Antibody Fv variants against a Nitrospira PC4 domain protein

The target is the transcriptional coactivator p15 (PC4) C-terminal domain-containing protein from Nitrospira.

Target sequence: MAPQDKKPKPVTTLRCSGIKASIWKNEGMNGPFYNVTVTRSYKGQDGVWKNSESFGLADLEALLVVAQQAKLWVTERSER

Starting Fv, with heavy (HC) and light (LC) chains each numbered sequentially: VH: QVQLQESGPGLVKPSQTLSLTCSFSGFSLTKNYVRVGWIRQPSGKGLEWLAYIKANDKKFYNPSLKSRLTISKDTSKNQVSLKITSVTAADTAVYFCARTESGASDYWGQGTLVTVSS VL: DIQMTQSTSSLSASVGDRVTITCRASQRTNTVVAWYQQKPGKAVKLLIYYVNKLYSGVPSRFSGSGSGTDYTLTISSLQQEDFATYFCQQGDLKTYTFGQGTKLEIK

Predicted structure:
């Protein structure tokens, strides 16, 4: 029985260059838990911003930054 | 509205223990992602972090000062206290209480001056 | 332990200028960098956290950027009320260190 009709929103987003980490809060049987999604944003030839789940060499430093920030954010909110 | 206010002795003699109290309002220290603690600033100098404490009583100290620092809280009074032992003239500073969330201090007290002098 | 260095202790500028204040870490940090404004007689204010997130109520002319060892605070069009001392800060949720501060003065 999944929730429907409501578009979930991340509780926060973290950015470095064109790399975005989105943090999602979920309610589990043992209290809240968090998931992180990471995308690369780029402007297509039509001028429209798009997302990709692939990262070139130039993106990897930024990926490490947002991943570390997300880990710290989630760690802080997951401590008992 | 979140407010923090420092209370301290003003003047302390060398070798004595400096005691500070932070009274805060507009929030309670109940969530473990919120910290309350202390930052100091010697006259004409930069900011130096001292210690933070969390709702679960977990404590963090500046490693260079840890042997002289004790932070504690009284959750029912919305107070956080700091003791600094064996003070010297180097401990003369304005002492700030601050609330920290997401690794940054989003609310600060106005600070209280403590002078260490014979 | 990571040291944060603000190599410029004082900077002169005029209202309307674009101002950039820099902060360098002694080794790679990629976690929590914040920027603060301090004025005499006033509470210290948080401007930017997580390198580039604007704190609530802070004017949009303030922005932060950086990665690795180099971090910047930018004021896109300096206002009269922006003359103050600015500090960077890094942390890893266990320990925190501040830069020495950069005083922004009227030219």
């Amino acid at each position: 029985m999944a929730p429907q009709d409501k578009k979930p929103k991340p509780v926060t987003t973290l950015r470095c260059s064109g790399i975005k980490a989105s943090i999602w809060k979920n309610e589990g049987m043992n209290g809240p838990f968090y998931n992180v999604t990471v995308t690369r944003s780029y402007k297509g030839q039509d001028g429209v911003w798009k997302n990709s789940e692939s990262f070139g060499l130039a993106d990897l430093e930024a990926l490490l930054v947002v991943a570390q920030q997300a880990k710290l954010w989630v760690t802080e909110r997951s401590e008992r | 509205q979140v407010q923090l206010q420092e209370s301290g002795p003003g003047l302390v003699k060398p070798s004595q223990t400096l005691s500070l109290t932070c009274s805060f309002s507009g929030f309670s220290l109940t969530k473990n992602y919120v910290r309350v603690g202390w930052i100091r600033q010697p006259s004409g100098k930069g900011l130096e972090w001292l210690a933070y404490i969390k709702a679960n009583d977990k404590k963090f100290y500046n490693p260079s000062l840890k042997s002289r620092l004790t932070i504690s809280k009284d959750t029912s009074k919305n107070q956080v206290s700091l003791k600094i032992t064996s003070v010297t003239a180097a401990d003369t500073a304005v002492y700030f209480c601050a609330r920290t969330e997401s690794g940054a201090s989003d609310y600060w007290g106005q600070g209280t001056l403590v002078t260490v002098s014979s | 332990d990571i040291q944060m260095t603000q190599s410029t202790s004082s900077l002169s500028a005029s209202v309307g200028d674009r101002v950039t204040i820099t902060c360098r870490a002694s080794q790679r940090t990629n976690t929590v960098v914040a920027w603060y404004q301090q004025k005499p007689g006033k509470a210290v204010k948080l401007l930017i956290y997580y390198v580039n997130k604007l704190y609530s109520g802070v004017p949009s002319r303030f922005s932060g950027s950086g990665s690795g060892t180099d971090y910047t605070l930018t004021i896109s069009s300096l206002q009269q009320e922006d003359f103050a001392t600015y500090f960077c800060q890094q942390g890893d949720l266990k320990t925190y260190t501040f830069g020495q501060g950069t005083k922004l003065e009227i030219k």

All structures and outcomes here are computational predictions, assessed at the binding interface, and none is measured.

1. The first round combines HC E101->Y, HC S102->G and LC Y50->M. HC E101 forms a salt bridge with target R77, the HC S102 backbone hydrogen-bonds to target E76, and LC Y50 lies against target L14 and W73. Versus the incumbent, here the starting design, the variant is predicted to bind far worse. It cannot be placed reliably on the target, so lost charge pairing and aromatic packing are only possible causes.

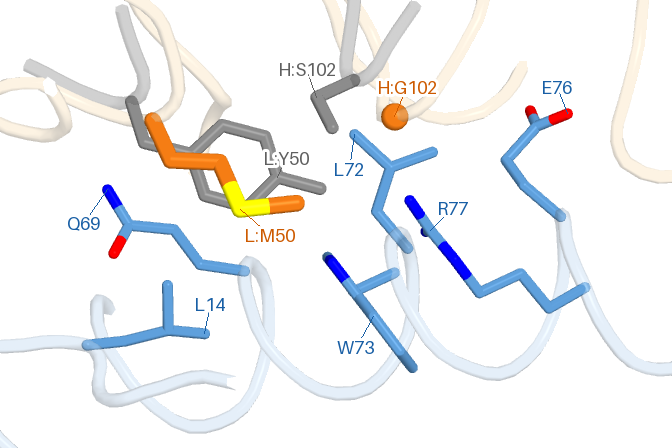
LC Y50->M and HC S102->G (old side chains gray, new orange), with target residues including L14, W73 and E76 in blue. Dashes in these pictures mark polar contacts in a single prediction; a bond that most other predictions lack is treated as absent in the text.

2. HC Y33->H, HC S102->A and LC Y50->W come together. HC Y33 rests on target E76 and R77, and the other two make the contacts just described. Carrying these, the binder is probably much weaker than the incumbent. No dependable complex emerges to show which substitution is responsible.

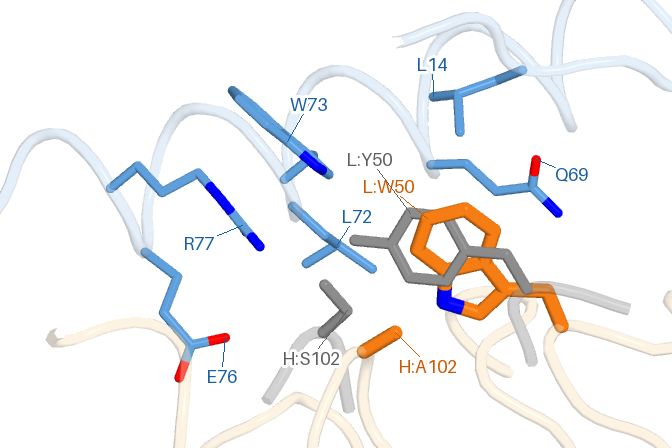
LC Y50->W and HC S102->A, with target L14, W73, E76 and R77.

3. LC V32->G removes a side chain that only grazes target L72. Carrying it, the binder is expected to bind worse than the incumbent. Its placement is uncertain, but glycine may leave CDR-L1 too flexible.

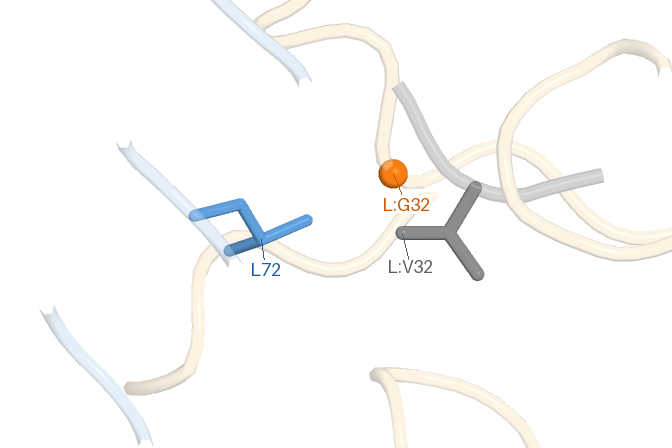
LC V32->G beside target L72.

4. HC R35->K and LC R28->S replace arginines paired with target E76 and E61, respectively, while LC Y50->V replaces the ring on target L14 and W73. Versus the incumbent, predicted binding is far worse. The binding geometry is unresolved, leaving both the salt bridges and the ring as candidate explanations.

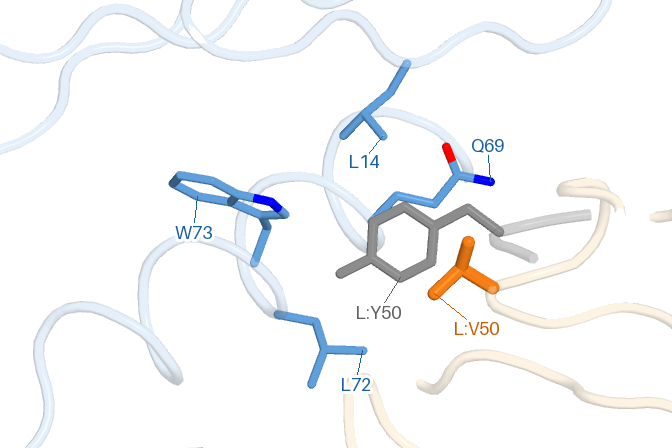
LC Y50->V, with target L14, Q69, L72 and W73.

5. LC V32->I enlarges the side chain at the edge of target L72. Carrying it, the binder is probably about as strong as the incumbent, which stays. The isoleucine now packs against target L72, and LC Y50 reaches target Q69, but this extra contact apparently adds little.

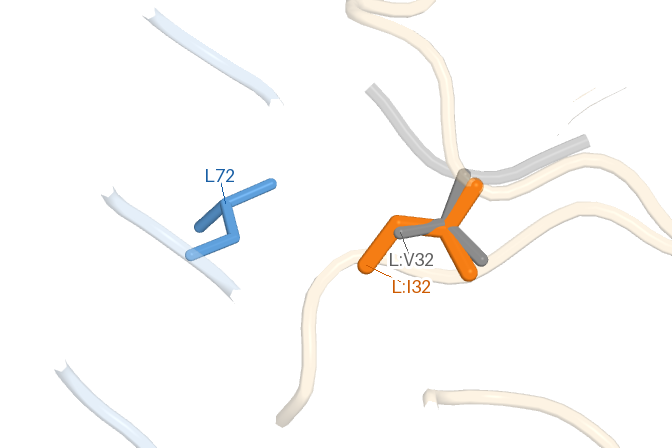
LC V32->I beside target L72.

6. LC T31->S changes a residue whose backbone hydrogen-bonds to target Q69, and LC Y50->P changes the partner of target L14 and W73. With both, the binder is modelled as binding far worse than the incumbent. There is no trustworthy arrangement to inspect, though proline removes the aromatic surface and could distort CDR-L2.

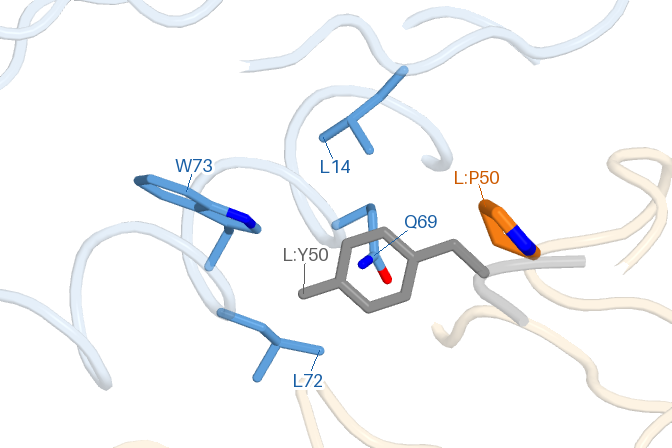
LC Y50->P, with target L14, Q69, L72 and W73.

7. LC T31->N alone alters the position with the backbone bond to target Q69. Versus the incumbent, it is predicted to bind better, and it is carried forward. The asparagine keeps that bond, adds one to target Q68 and packs against target V65. Nearby, LC V32 meets target L72, LC Y50 meets target Q69 and LC S67 hydrogen-bonds to target E61, while LC N30 loses its packing on target Q68. The longer amide side chain likely suits this partly polar stretch of helix by reaching a partner that threonine misses.

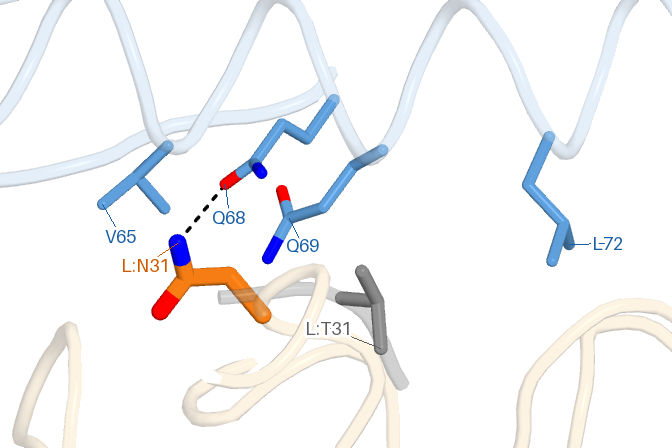
LC T31->N, with target V65, Q68, Q69 and L72.

8. LC R28->Y replaces the salt-bridge partner of target E61, and LC G91->I adds a side chain where glycine skims target L72. Carrying both, the binder is predicted to be stronger than the incumbent and takes its place. LC Y28 only brushes target E61, L64 and Q68, LC I91 hardly reaches target L72, and LC S67 leaves target E61. However, HC N32 gains packing and a hydrogen bond to the backbone at target E79, and HC S102 bonds to target R77. The benefit may come from a shift in how the Fv sits, and neither substitution can be credited alone.

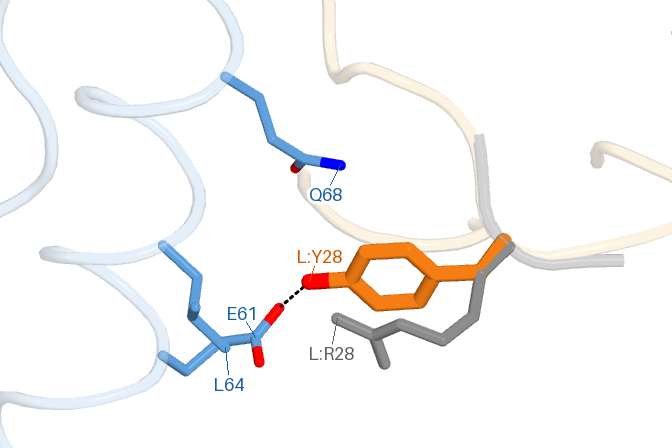
LC R28->Y, with target E61, L64 and Q68.

9. LC D92->I makes a hydrophobic residue of an aspartate in marginal contact with target L72. Carrying it, the binder is computed to bind far worse than the incumbent. No reliable complex results, and the old contact does not explain the loss. The aspartate may support the shape of CDR-L3.

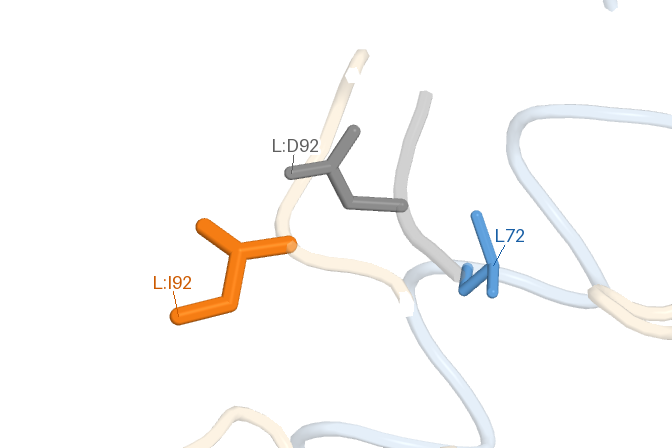
LC D92->I beside target L72.

10. This round combines HC N56->Q, LC T29->S and LC Y50->L. HC N56 hydrogen-bonds to target E79 and the backbone of target R80, the LC T29 backbone bonds to target Q68, and LC Y50 contacts target L14, Q69 and W73. Versus the incumbent, the variant is expected to bind far worse. Its position on the target is unclear. Leucine may be a poor stand-in for the flat ring, but the other changes could matter as much.

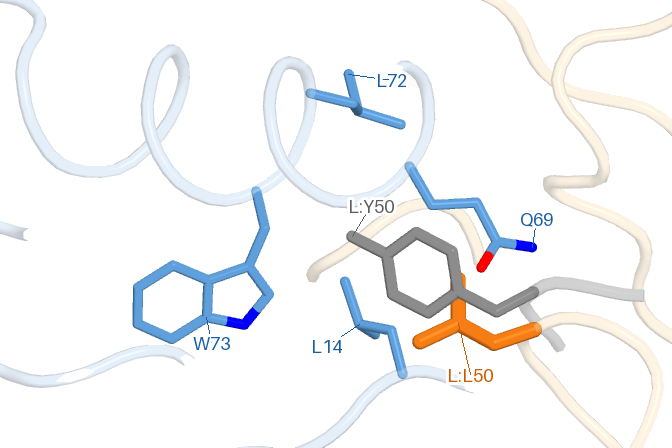
LC Y50->L, with target L14, Q69, L72 and W73.

11. HC N56->W and HC E101->Y put aromatics in place of the asparagine bonded to target E79 and R80 and the glutamate paired with target R77. Carrying them, the binder is probably much weaker than the incumbent. HC W56 leans on target R80 without those hydrogen bonds, and HC Y101 finds no lasting partner. Bulk seems not to compensate for the lost polar interactions.

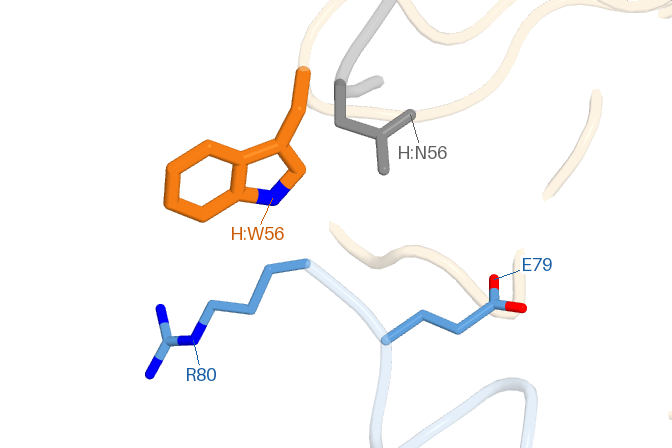
HC N56->W, with target E79 and R80.

12. HC N56->K changes the same asparagine, and LC N30->T changes one lightly touching target Q68, Q69 and L72. With these, the binder is predicted to bind far worse than the incumbent. LC T30 packs against target L72 and HC K56 against target R80, but the hydrogen bonds of HC N56 disappear. So do HC N32 packing on target E79 and the salt bridges from HC K58 and HC E101 to target E79 and R77. A lysine between HC K54 and HC K58 may crowd positive charge and unsettle this network.

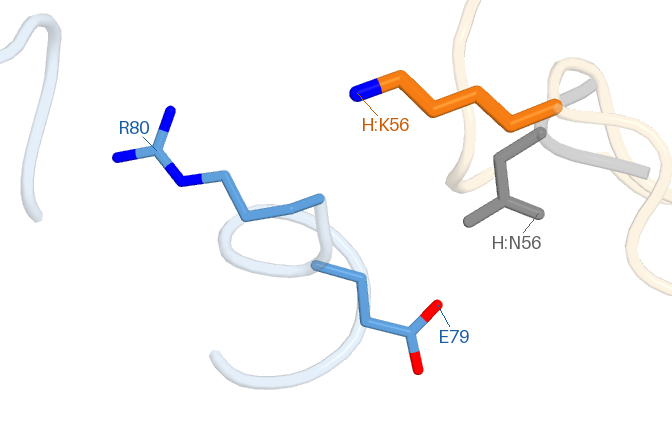
HC N56->K, with target E79 and R80.

13. The substitutions are HC K54->N, LC Y28->T and LC L93->Q. HC K54 pairs with target E79, LC Y28 brushes target E61, L64 and Q68, and LC L93 sits on target L72 and T75. Versus the incumbent, modelled binding is far worse. HC N54 scarcely reaches target E79, LC T28 has no consistent contact, and LC Q93 keeps only target T75. HC R35 switches from target E76 to E79, and HC N56 trades its hydrogen bonds for packing on target R80. Rearranged charge pairs and less hydrophobic cover on target L72 may both contribute.

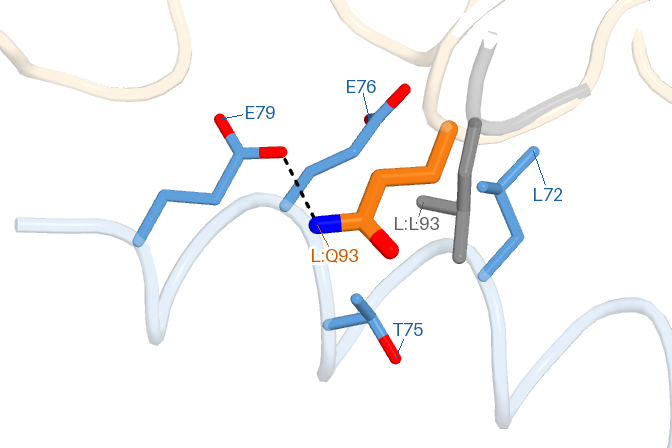
LC L93->Q, with target L72, T75, E76 and E79.

14. HC S102->D and HC G103->F accompany LC I91->G, which restores the starting residue. HC S102 hydrogen-bonds to target R77, while HC G103 and LC I91 just graze target E76 and L72, respectively. Carrying all three, the binder is predicted to be stronger and becomes the incumbent. HC D102 forms a salt bridge with target R77 and a hydrogen bond to target W73, HC F103 covers target L72 and E76, and LC G91 has no stable contact. HC K54 gains a salt bridge to target E76 and LC N30 packs against target Q68 and L72, although HC N32, LC T29 and LC V32 lose contacts. Charge matching and fuller packing by CDR-H3 plausibly explain the gain, but the individual effects are not separated.

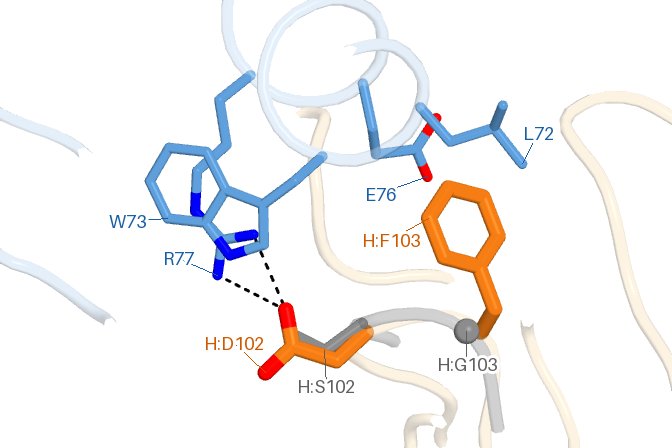
HC S102->D and HC G103->F, with target L72, W73, E76 and R77.

15. HC K58->R exchanges a lysine that both packs against target E79 and forms a salt bridge with it. Carrying it, the binder is expected to bind much like the incumbent, which stays. Arginine keeps the salt bridge without the packing, and LC N30 loses its packing on target Q68. Positive charge appears to matter more here than exact shape.

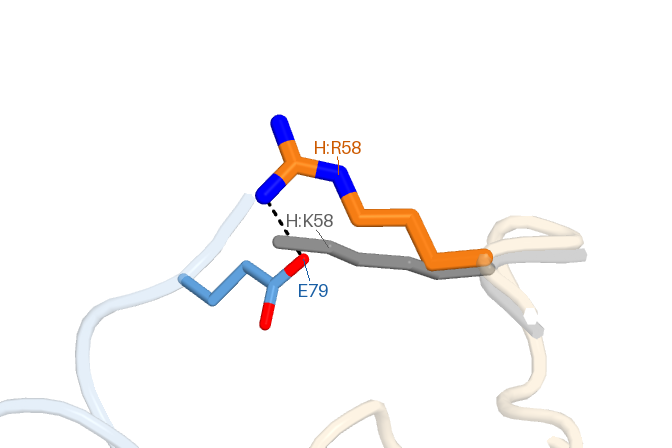
HC K58->R beside target E79.

The best design overall is that of round 14, which differs from the start by HC S102->D, HC G103->F, LC R28->Y and LC T31->N. It is predicted to bind far better than the start, with moderate confidence in the modelled interface.

Final sequence: VH: QVQLQESGPGLVKPSQTLSLTCSFSGFSLTKNYVRVGWIRQPSGKGLEWLAYIKANDKKFYNPSLKSRLTISKDTSKNQVSLKITSVTAADTAVYFCARTEDFASDYWGQGTLVTVSS VL: DIQMTQSTSSLSASVGDRVTITCRASQYTNNVVAWYQQKPGKAVKLLIYYVNKLYSGVPSRFSGSGSGTDYTLTISSLQQEDFATYFCQQGDLKTYTFGQGTKLEIK

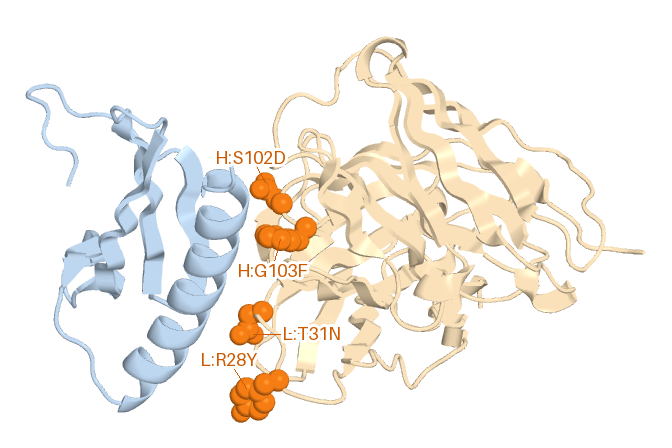
The final complex, with the target pale blue, the binder pale orange and side chains that differ from the start as orange spheres.

The predictions favor a binder that follows the target helix from V65 to R77 and matches the charges at its end. That means acidic residues at HC 101 and HC 102 facing target R77, and basic ones at HC 35, HC 54 and HC 58 facing target E76 and E79, with lysine or arginine serving at HC 58. Aromatic or hydrophobic side chains supply the packing: HC Y33 on target E76 and R77, HC F103 and LC L93 around target L72, and LC Y50 across target L14 and W73. Small amides suit LC 31, beside target Q68, and HC 56, beside the backbone of target R80, while LC N52 and LC K53 bond to the target strand backbone at R15 and T13. Only the asparagine at LC 31 shows its benefit in isolation.

The predictions disfavor glycine at LC 32 and isoleucine at LC 92, even though the original residues there make little contact. They also argue against replacing LC Y50, HC N56 or HC E101: every variant that does so is predicted to bind far worse, although each carries other substitutions too.